Client: Which surface of the target, a YbjQ family protein from Corynebacterium pseudotuberculosis, does this 86-residue minibinder cover?

Target: MKIMTSTVNLETQVKEVLGIVGAQYVVAINAAKDITVVFKDITGGRISGYEAEINEARQTCCNEMSESAQKKGADAVLGVSFELCSVGKGSILVVSCSGTAVKL

Starting binder: SPKLLFVPRSSKQAKKAVEVFKEFLRRVGSKEAKELLKILEENEEDAYKGLEEAFLNIEDVNIFWNAIDALEEAGVDYELVLVRQN

This is the structural model for those sequences.
């Protein structure tokens, strides 16, 4: 099934809003790495030395969010967003995602 | 498996996204990036179709998320939509 079209927003196809779904994934960082580099990458692009780990974490968050949406009976999650937070003075990154579970 | 769709909010944003994505893929320069660039070039008349096909064919998780980051940095107005693949 082709979901993308030139003019149609999926929000106009919503039959029911089932609620908010989300997931979090913790990434431990080697403390030897510069916290300043991590913050730059969060706000403006690539994260040196942690890019692959963060990308895998984002992918894992997608999978967990999908499972949560499926338990609610959803067909899709709209407005998916990802956030990256640094905690423990940069020794821990938390990747989080959220979106609105809907029936189409 | 779940499928994360990149949905530009308008035709103008779709065209912008294609240009940003092409530039990103040229910088990556890998075999996969070259194949994805070809998909975008083959679909220049329909930016939405080109984006959909290119994103569906991304195998490298890093190419996928680094492309999303490049599009965000460029100020492309888009939505991410997660769907179940039947």
């Amino acid at each position: 099934m082709k979901i993308m079209t030139s003019t149609v927003n999926l929000e106009t196809q919503v039959k029911e809003v089932l609620g908010i779904v989300g997931a979090q994934y913790v990434v431990a960082i080697n403390a030897a790495k510069d916290i300043t580099v991590v913050f730059k990458d969060i706000t403006g692009g690539r994260i040196s030395g942690y890019e692959a780990e963060i990308n895998e974490a984002r992918q894992t968050c997608c999978n967990e969010m999908s499972e949560s949406a499926q338990k609610k009976g959803a067909d899709a999650v709209l407005g998916v967003s990802f956030e990256l937070c640094s905690v423990g003075k940069g020794s821990i990154l938390v990747v989080s995602c959220s979106g609105t579970a809907v029936k189409l | 498996s779940p499928k994360l769709l990149f949905v530009p909010r308008s035709s103008k944003q779709a065209k912008k996204a294609v240009e940003v994505f092409k530039e990103f893929l040229r910088r990556v320069g890998s075999k996969e990036a070259k194949e994805l660039l070809k998909i975008l070039e083959e679909n220049e008349e329909d930016a939405y179709k080109g984006l959909e096909e290119a994103f569906l064919n991304i195998e490298d998780v890093n190419i996928f998320w680094n492309a999303i980051d490049a599009l965000e940095e460029a100020g492309v107005d888009y939505e991410l939509v997660l769907v179940r693949q039947n």

Consultant: It covers a helix face and the neighboring strand and loop. The binder's second strand makes backbone hydrogen bonds to target V77 and V80, while its fourth helix lies against target N55, R58 and Q59. All structures and binding changes here are computed, not measured.

Client: Taking the best design so far as each step's template, what do binder substitutions Y48→F and W65→F do?

Consultant: Predicted stability is essentially unchanged, so the template stays. F48 loses target T5. F65 gives up tryptophan's hydrogen bond to target Q59 and rests on target F82 and L84. The binder shifts, gaining a salt bridge to target E11 but losing polar links to N55 and R58, which may cancel out.

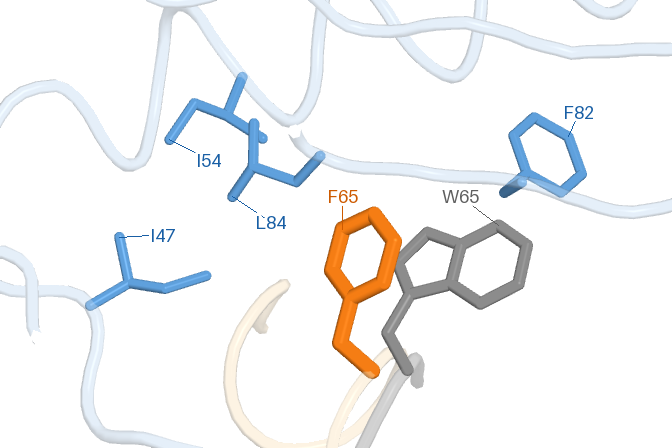
W65→F near target F82 and L84, with the old binder overlaid on the new pose (old side chain gray, new orange, target blue). Each close-up shows one of several predicted models, with close polar atoms joined by dashes; the description keeps to bonds found in a majority of the models.

Client: And N62→I with L82→V?

Consultant: They are predicted to destabilize the complex strongly, leaving no reliable binding arrangement. Isoleucine cannot repeat the side-chain hydrogen bond to target N55, and valine may be too short to reach target M65 and S66.

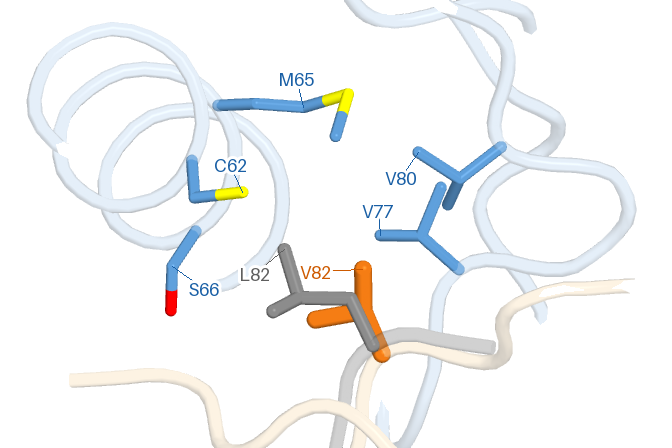
L82→V overlaid on the template pose, near target M65, S66 and V77.

Client: What about L5→N and D69→N?

Consultant: This step is also predicted to destabilize it severely, and the binder's placement becomes uncertain. Neutralizing D69 removes its salt bridge with target R58. Binder L5 has no consistent target contact, but might support the fold.

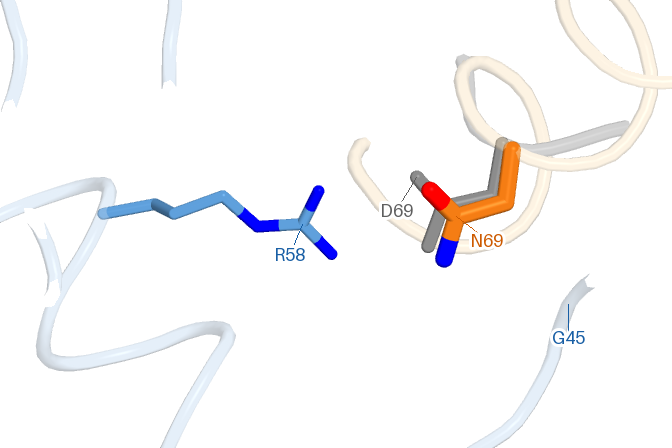
D69→N overlaid on the template pose, near target G45 and R58.

Client: Suppose we make V7→W and W65→E.

Consultant: Heavy destabilization is predicted, with no trustworthy pose. Glutamate puts a charge where the ring lies against target C62 and F82. Binder V7 has no regular partner on the target, though tryptophan could crowd its own fold.

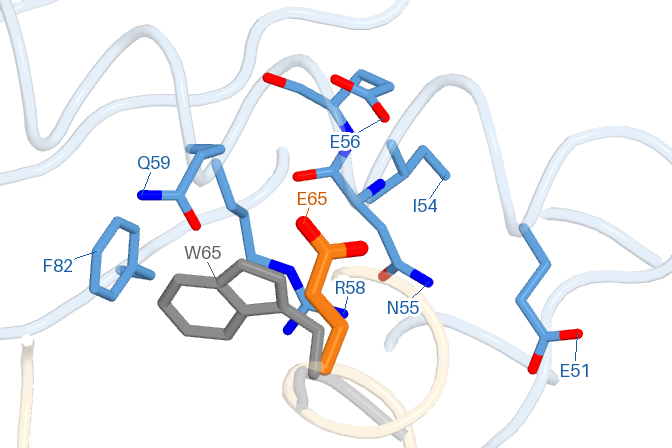
W65→E overlaid on the template pose, near target R58, Q59 and F82.

Client: How do P8→K and W65→Y fare?

Consultant: They are predicted to destabilize the complex greatly, and the binder finds no definite position. Tyrosine keeps a ring for target F82, but its hydroxyl may fit poorly. Alternatively, binder P8, which lacks lasting target contact, may shape its strand.

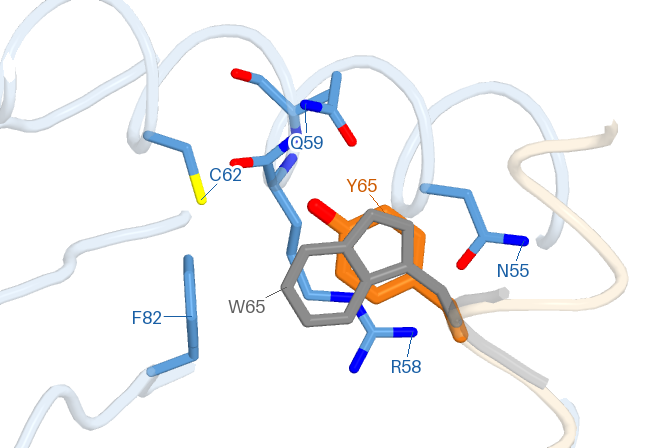
W65→Y overlaid on the template pose, near target Q59, C62 and F82.

Client: And V81→H with V83→R?

Consultant: The pair is predicted to destabilize it sharply, leaving the docking unresolved. Binder V81 nestles against target L10 and L78, greasy neighbors that probably disfavor histidine. V83 only grazes target D75 and A76.

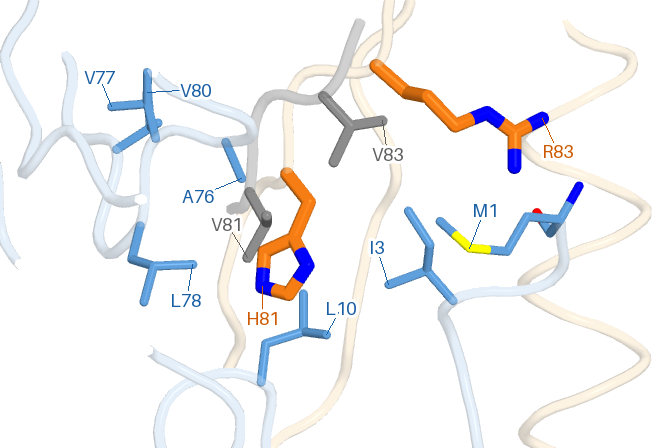
V81→H and V83→R overlaid on the template pose, near target I3, L10 and L78.

Client: What follows from L4→Q and N62→Y?

Consultant: A large predicted destabilization, without a dependable pose. Glutamine brings a polar group to the hydrophobic patch of target C62, V80 and F82, while bulky tyrosine replaces a hydrogen-bond partner of target N55. Either could be responsible.

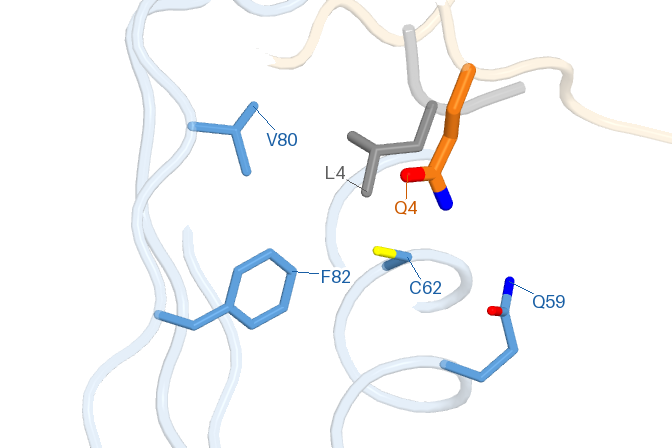
L4→Q overlaid on the template pose, near target C62, V80 and F82.

Client: What about W65→F with R84→N?

Consultant: This is predicted to stabilize the complex and becomes the template. As in the first step, F65 settles on target F82 and L84, and the binder shifts. Its R9 pairs with target E11 and its V61 meets target E51 and I54, while links to N55 and R58 go. Binder N84, like the arginine, only brushes target S66 and Q70. The contacts don't explain why this pairing outperforms the first.

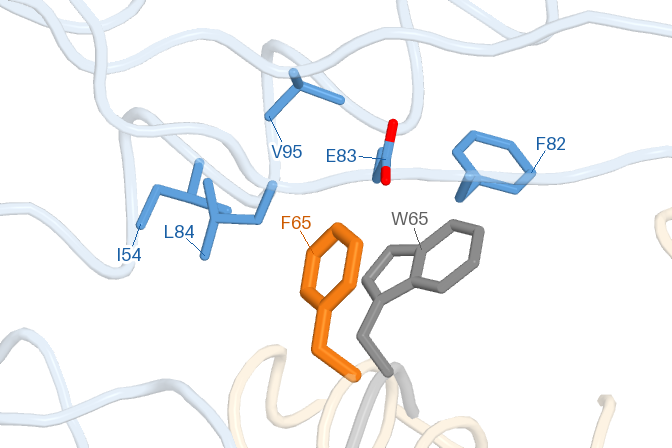
W65→F near target I54, F82 and L84, with the old binder overlaid on the new pose.

Client: From there, R27→V and L80→Y?

Consultant: They are predicted to destabilize the complex markedly, with no credible placement. Binder R27 lies against target I42 and T43, which valine may not reach. Binder L80 pairs its backbone with target G79 and V80, and a larger ring could disturb that pairing.

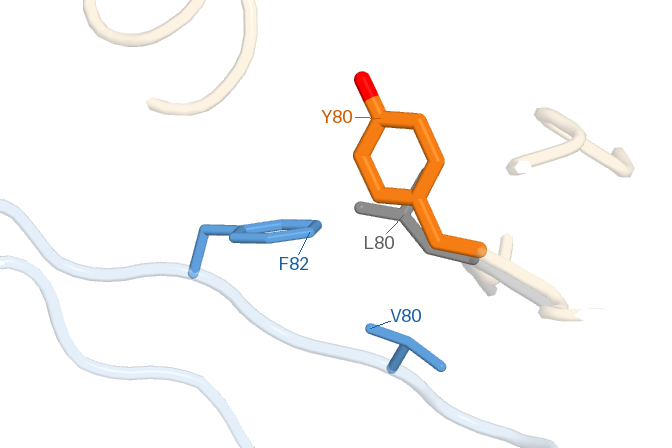
L80→Y near target V80 and F82.

Client: And L5→E with E52→R?

Consultant: Substantial destabilization is predicted. In this template binder L5 leans on target T5 and E52 skims it, but neither replacement keeps contact. Binder R9's salt bridge to target E11 also disappears.

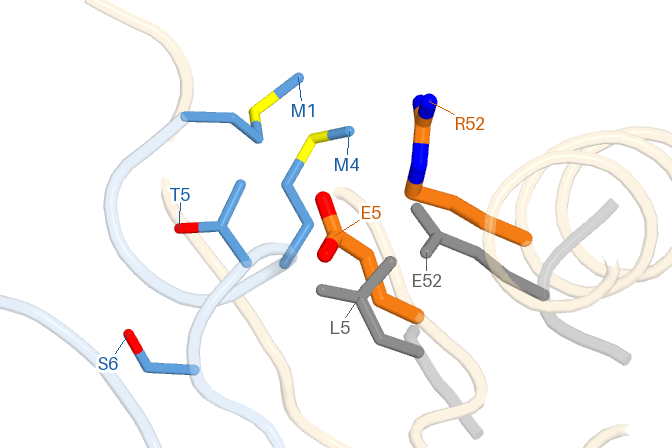
L5→E and E52→R near target M4, T5 and S6.

Client: What do E59→R and E79→D do?

Consultant: They are predicted to destabilize the complex. Aspartate keeps the hydrogen bond to target G79's backbone and escapes the close approach to the like-charged target E11. However, binder position 59 turns positive and loses its light contact with target R58, possibly through repulsion.

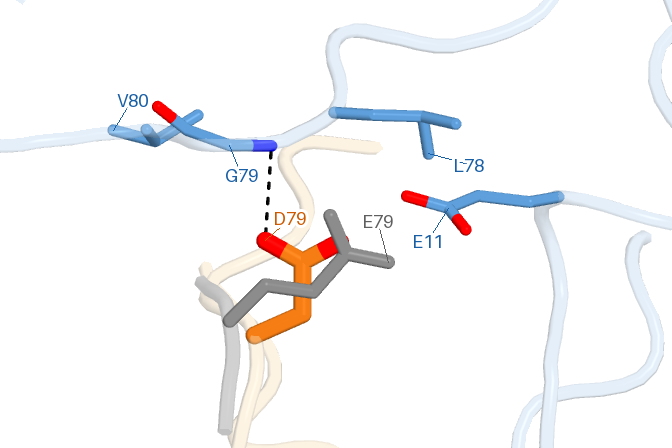
E79→D near target E11 and G79.

Client: How about P2→N and L5→Y?

Consultant: That step is predicted to destabilize it too. Asparagine hydrogen-bonds to target N63 and S66, but surrenders proline's packing there and on target C62. Tyrosine loses target T5. The new bonds apparently don't compensate.

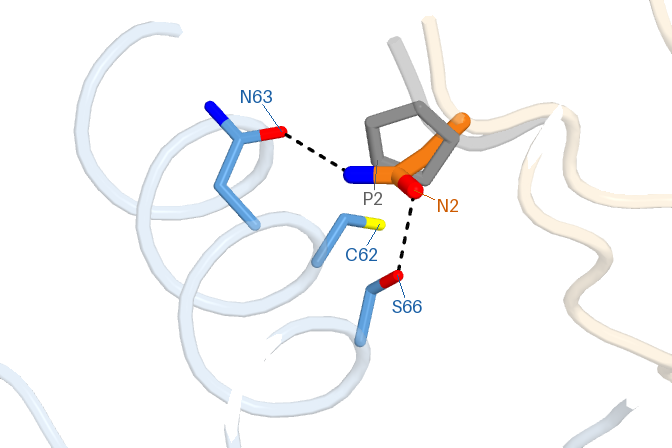
P2→N near target C62, N63 and S66.

Client: And I58→V with L82→M?

Consultant: The prediction is a less stable complex, which the contacts don't explain. Methionine keeps leucine's partners, target C62, M65, S66 and V77, and valine still only brushes target R58.

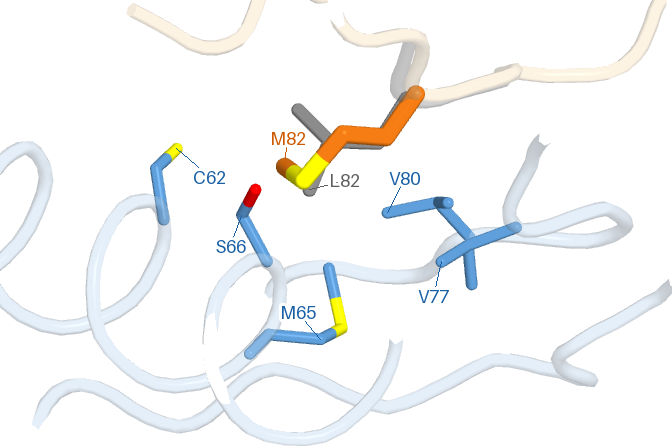
L82→M near target C62, M65, S66 and V77.

Client: What happens with E52→D and L82→E?

Consultant: They are predicted to destabilize the complex drastically, and no convincing pose remains. Binder E52 hardly meets target T5, so the likelier cause is a charge placed against hydrophobic target M65 and V77.

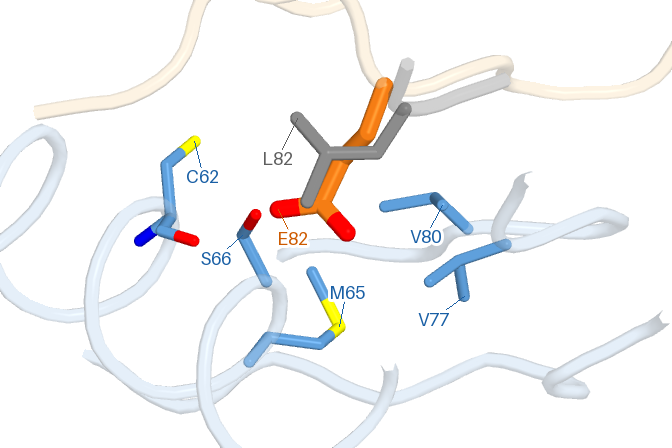
L82→E overlaid on the template pose, near target C62, M65 and V77.

Client: And V28→S with N62→D?

Consultant: These are predicted to destabilize it, even though aspartate adds a salt bridge to target R46, which the asparagine merely rests against. Neither residue at binder position 28 holds a target contact, so the loss may lie within the binder's fold.

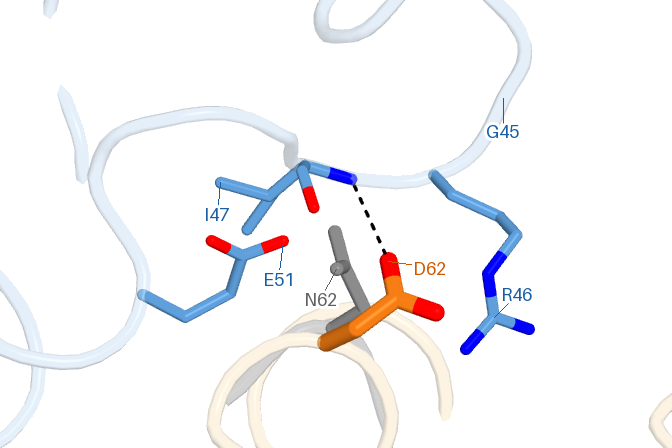
N62→D near target R46 and I47.

Client: What about S11→E and E79→Q?

Consultant: Together they are predicted to stabilize the complex, and both enter the template. Glutamine keeps the bond to target G79's backbone and turns a like-charge encounter with target E11 into a hydrogen bond. That plausibly explains the gain, since binder position 11 stays off the interface, although neither substitution appears alone.

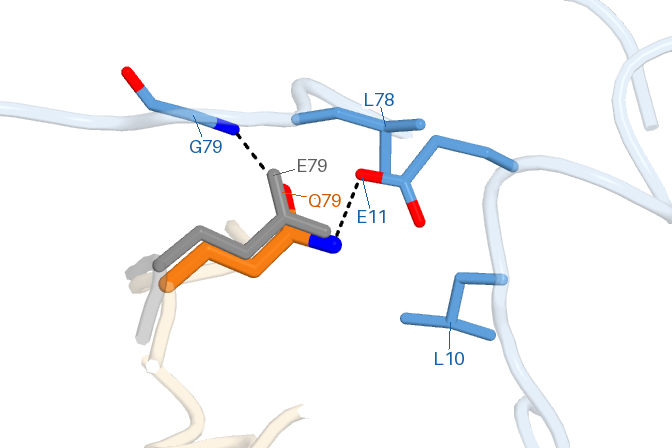
E79→Q near target E11 and G79.

Client: And Y48→M with F64→Q?

Consultant: The step is predicted to stabilize the complex, so both carry forward. Binder Q64 trades packing on target R58 and F82 for a hydrogen bond to Q59, while M48 leaves target T5 and grazes T7. The pose shifts: binder L4 regains target C62, binder N62 bonds to target N55 again, and binder V61 moves from target E51 and I54 to Q59. The rearrangement may matter more than either side chain.

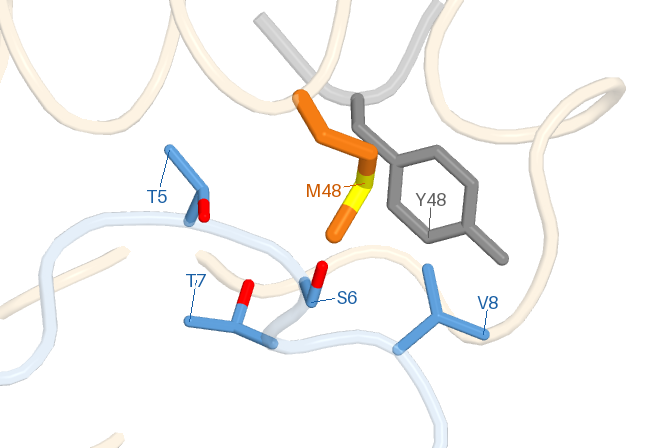
Y48→M near target T5, S6 and T7.

Client: Which design comes out best?

Consultant: This latest template, carrying S11→E, Y48→M, F64→Q, W65→F, E79→Q and R84→N. It is predicted to form a far more stable complex than the start, with a confidently modelled interface.

Final binder: SPKLLFVPRSEKQAKKAVEVFKEFLRRVGSKEAKELLKILEENEEDAMKGLEEAFLNIEDVNIQFNAIDALEEAGVDYQLVLVNQN

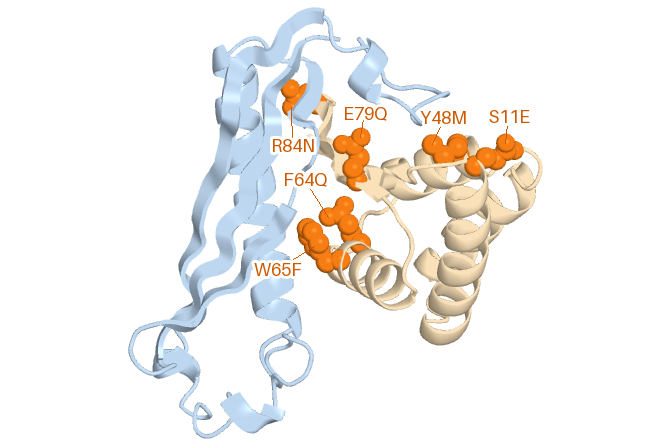
The final complex, with the target pale blue, the binder pale orange and substituted side chains as orange spheres.

Client: So what does this target want from a binder?

Consultant: The predictions favor a paired strand with hydrophobic side chains: binder L80 on target V80 and F82, V81 on L10 and L78, and L82 on M65 and V77. Binder P2 packs alongside, while L4 and F65 cover target F82.

Around that core they favor matched polar groups. Binder R9 and neutral Q79 meet target E11, binder N62 and N66 bond to target N55, and binder Q64, D69 and N84 pair with target Q59, R58 and Q70, respectively.

They disfavor polar or charged replacements at binder positions 4, 81 and 82, glutamate or tyrosine at 65, extra bulk at 80, and losing the leucine at 5 or the charge at 69. Because substitutions come in pairs, each warning is an inference.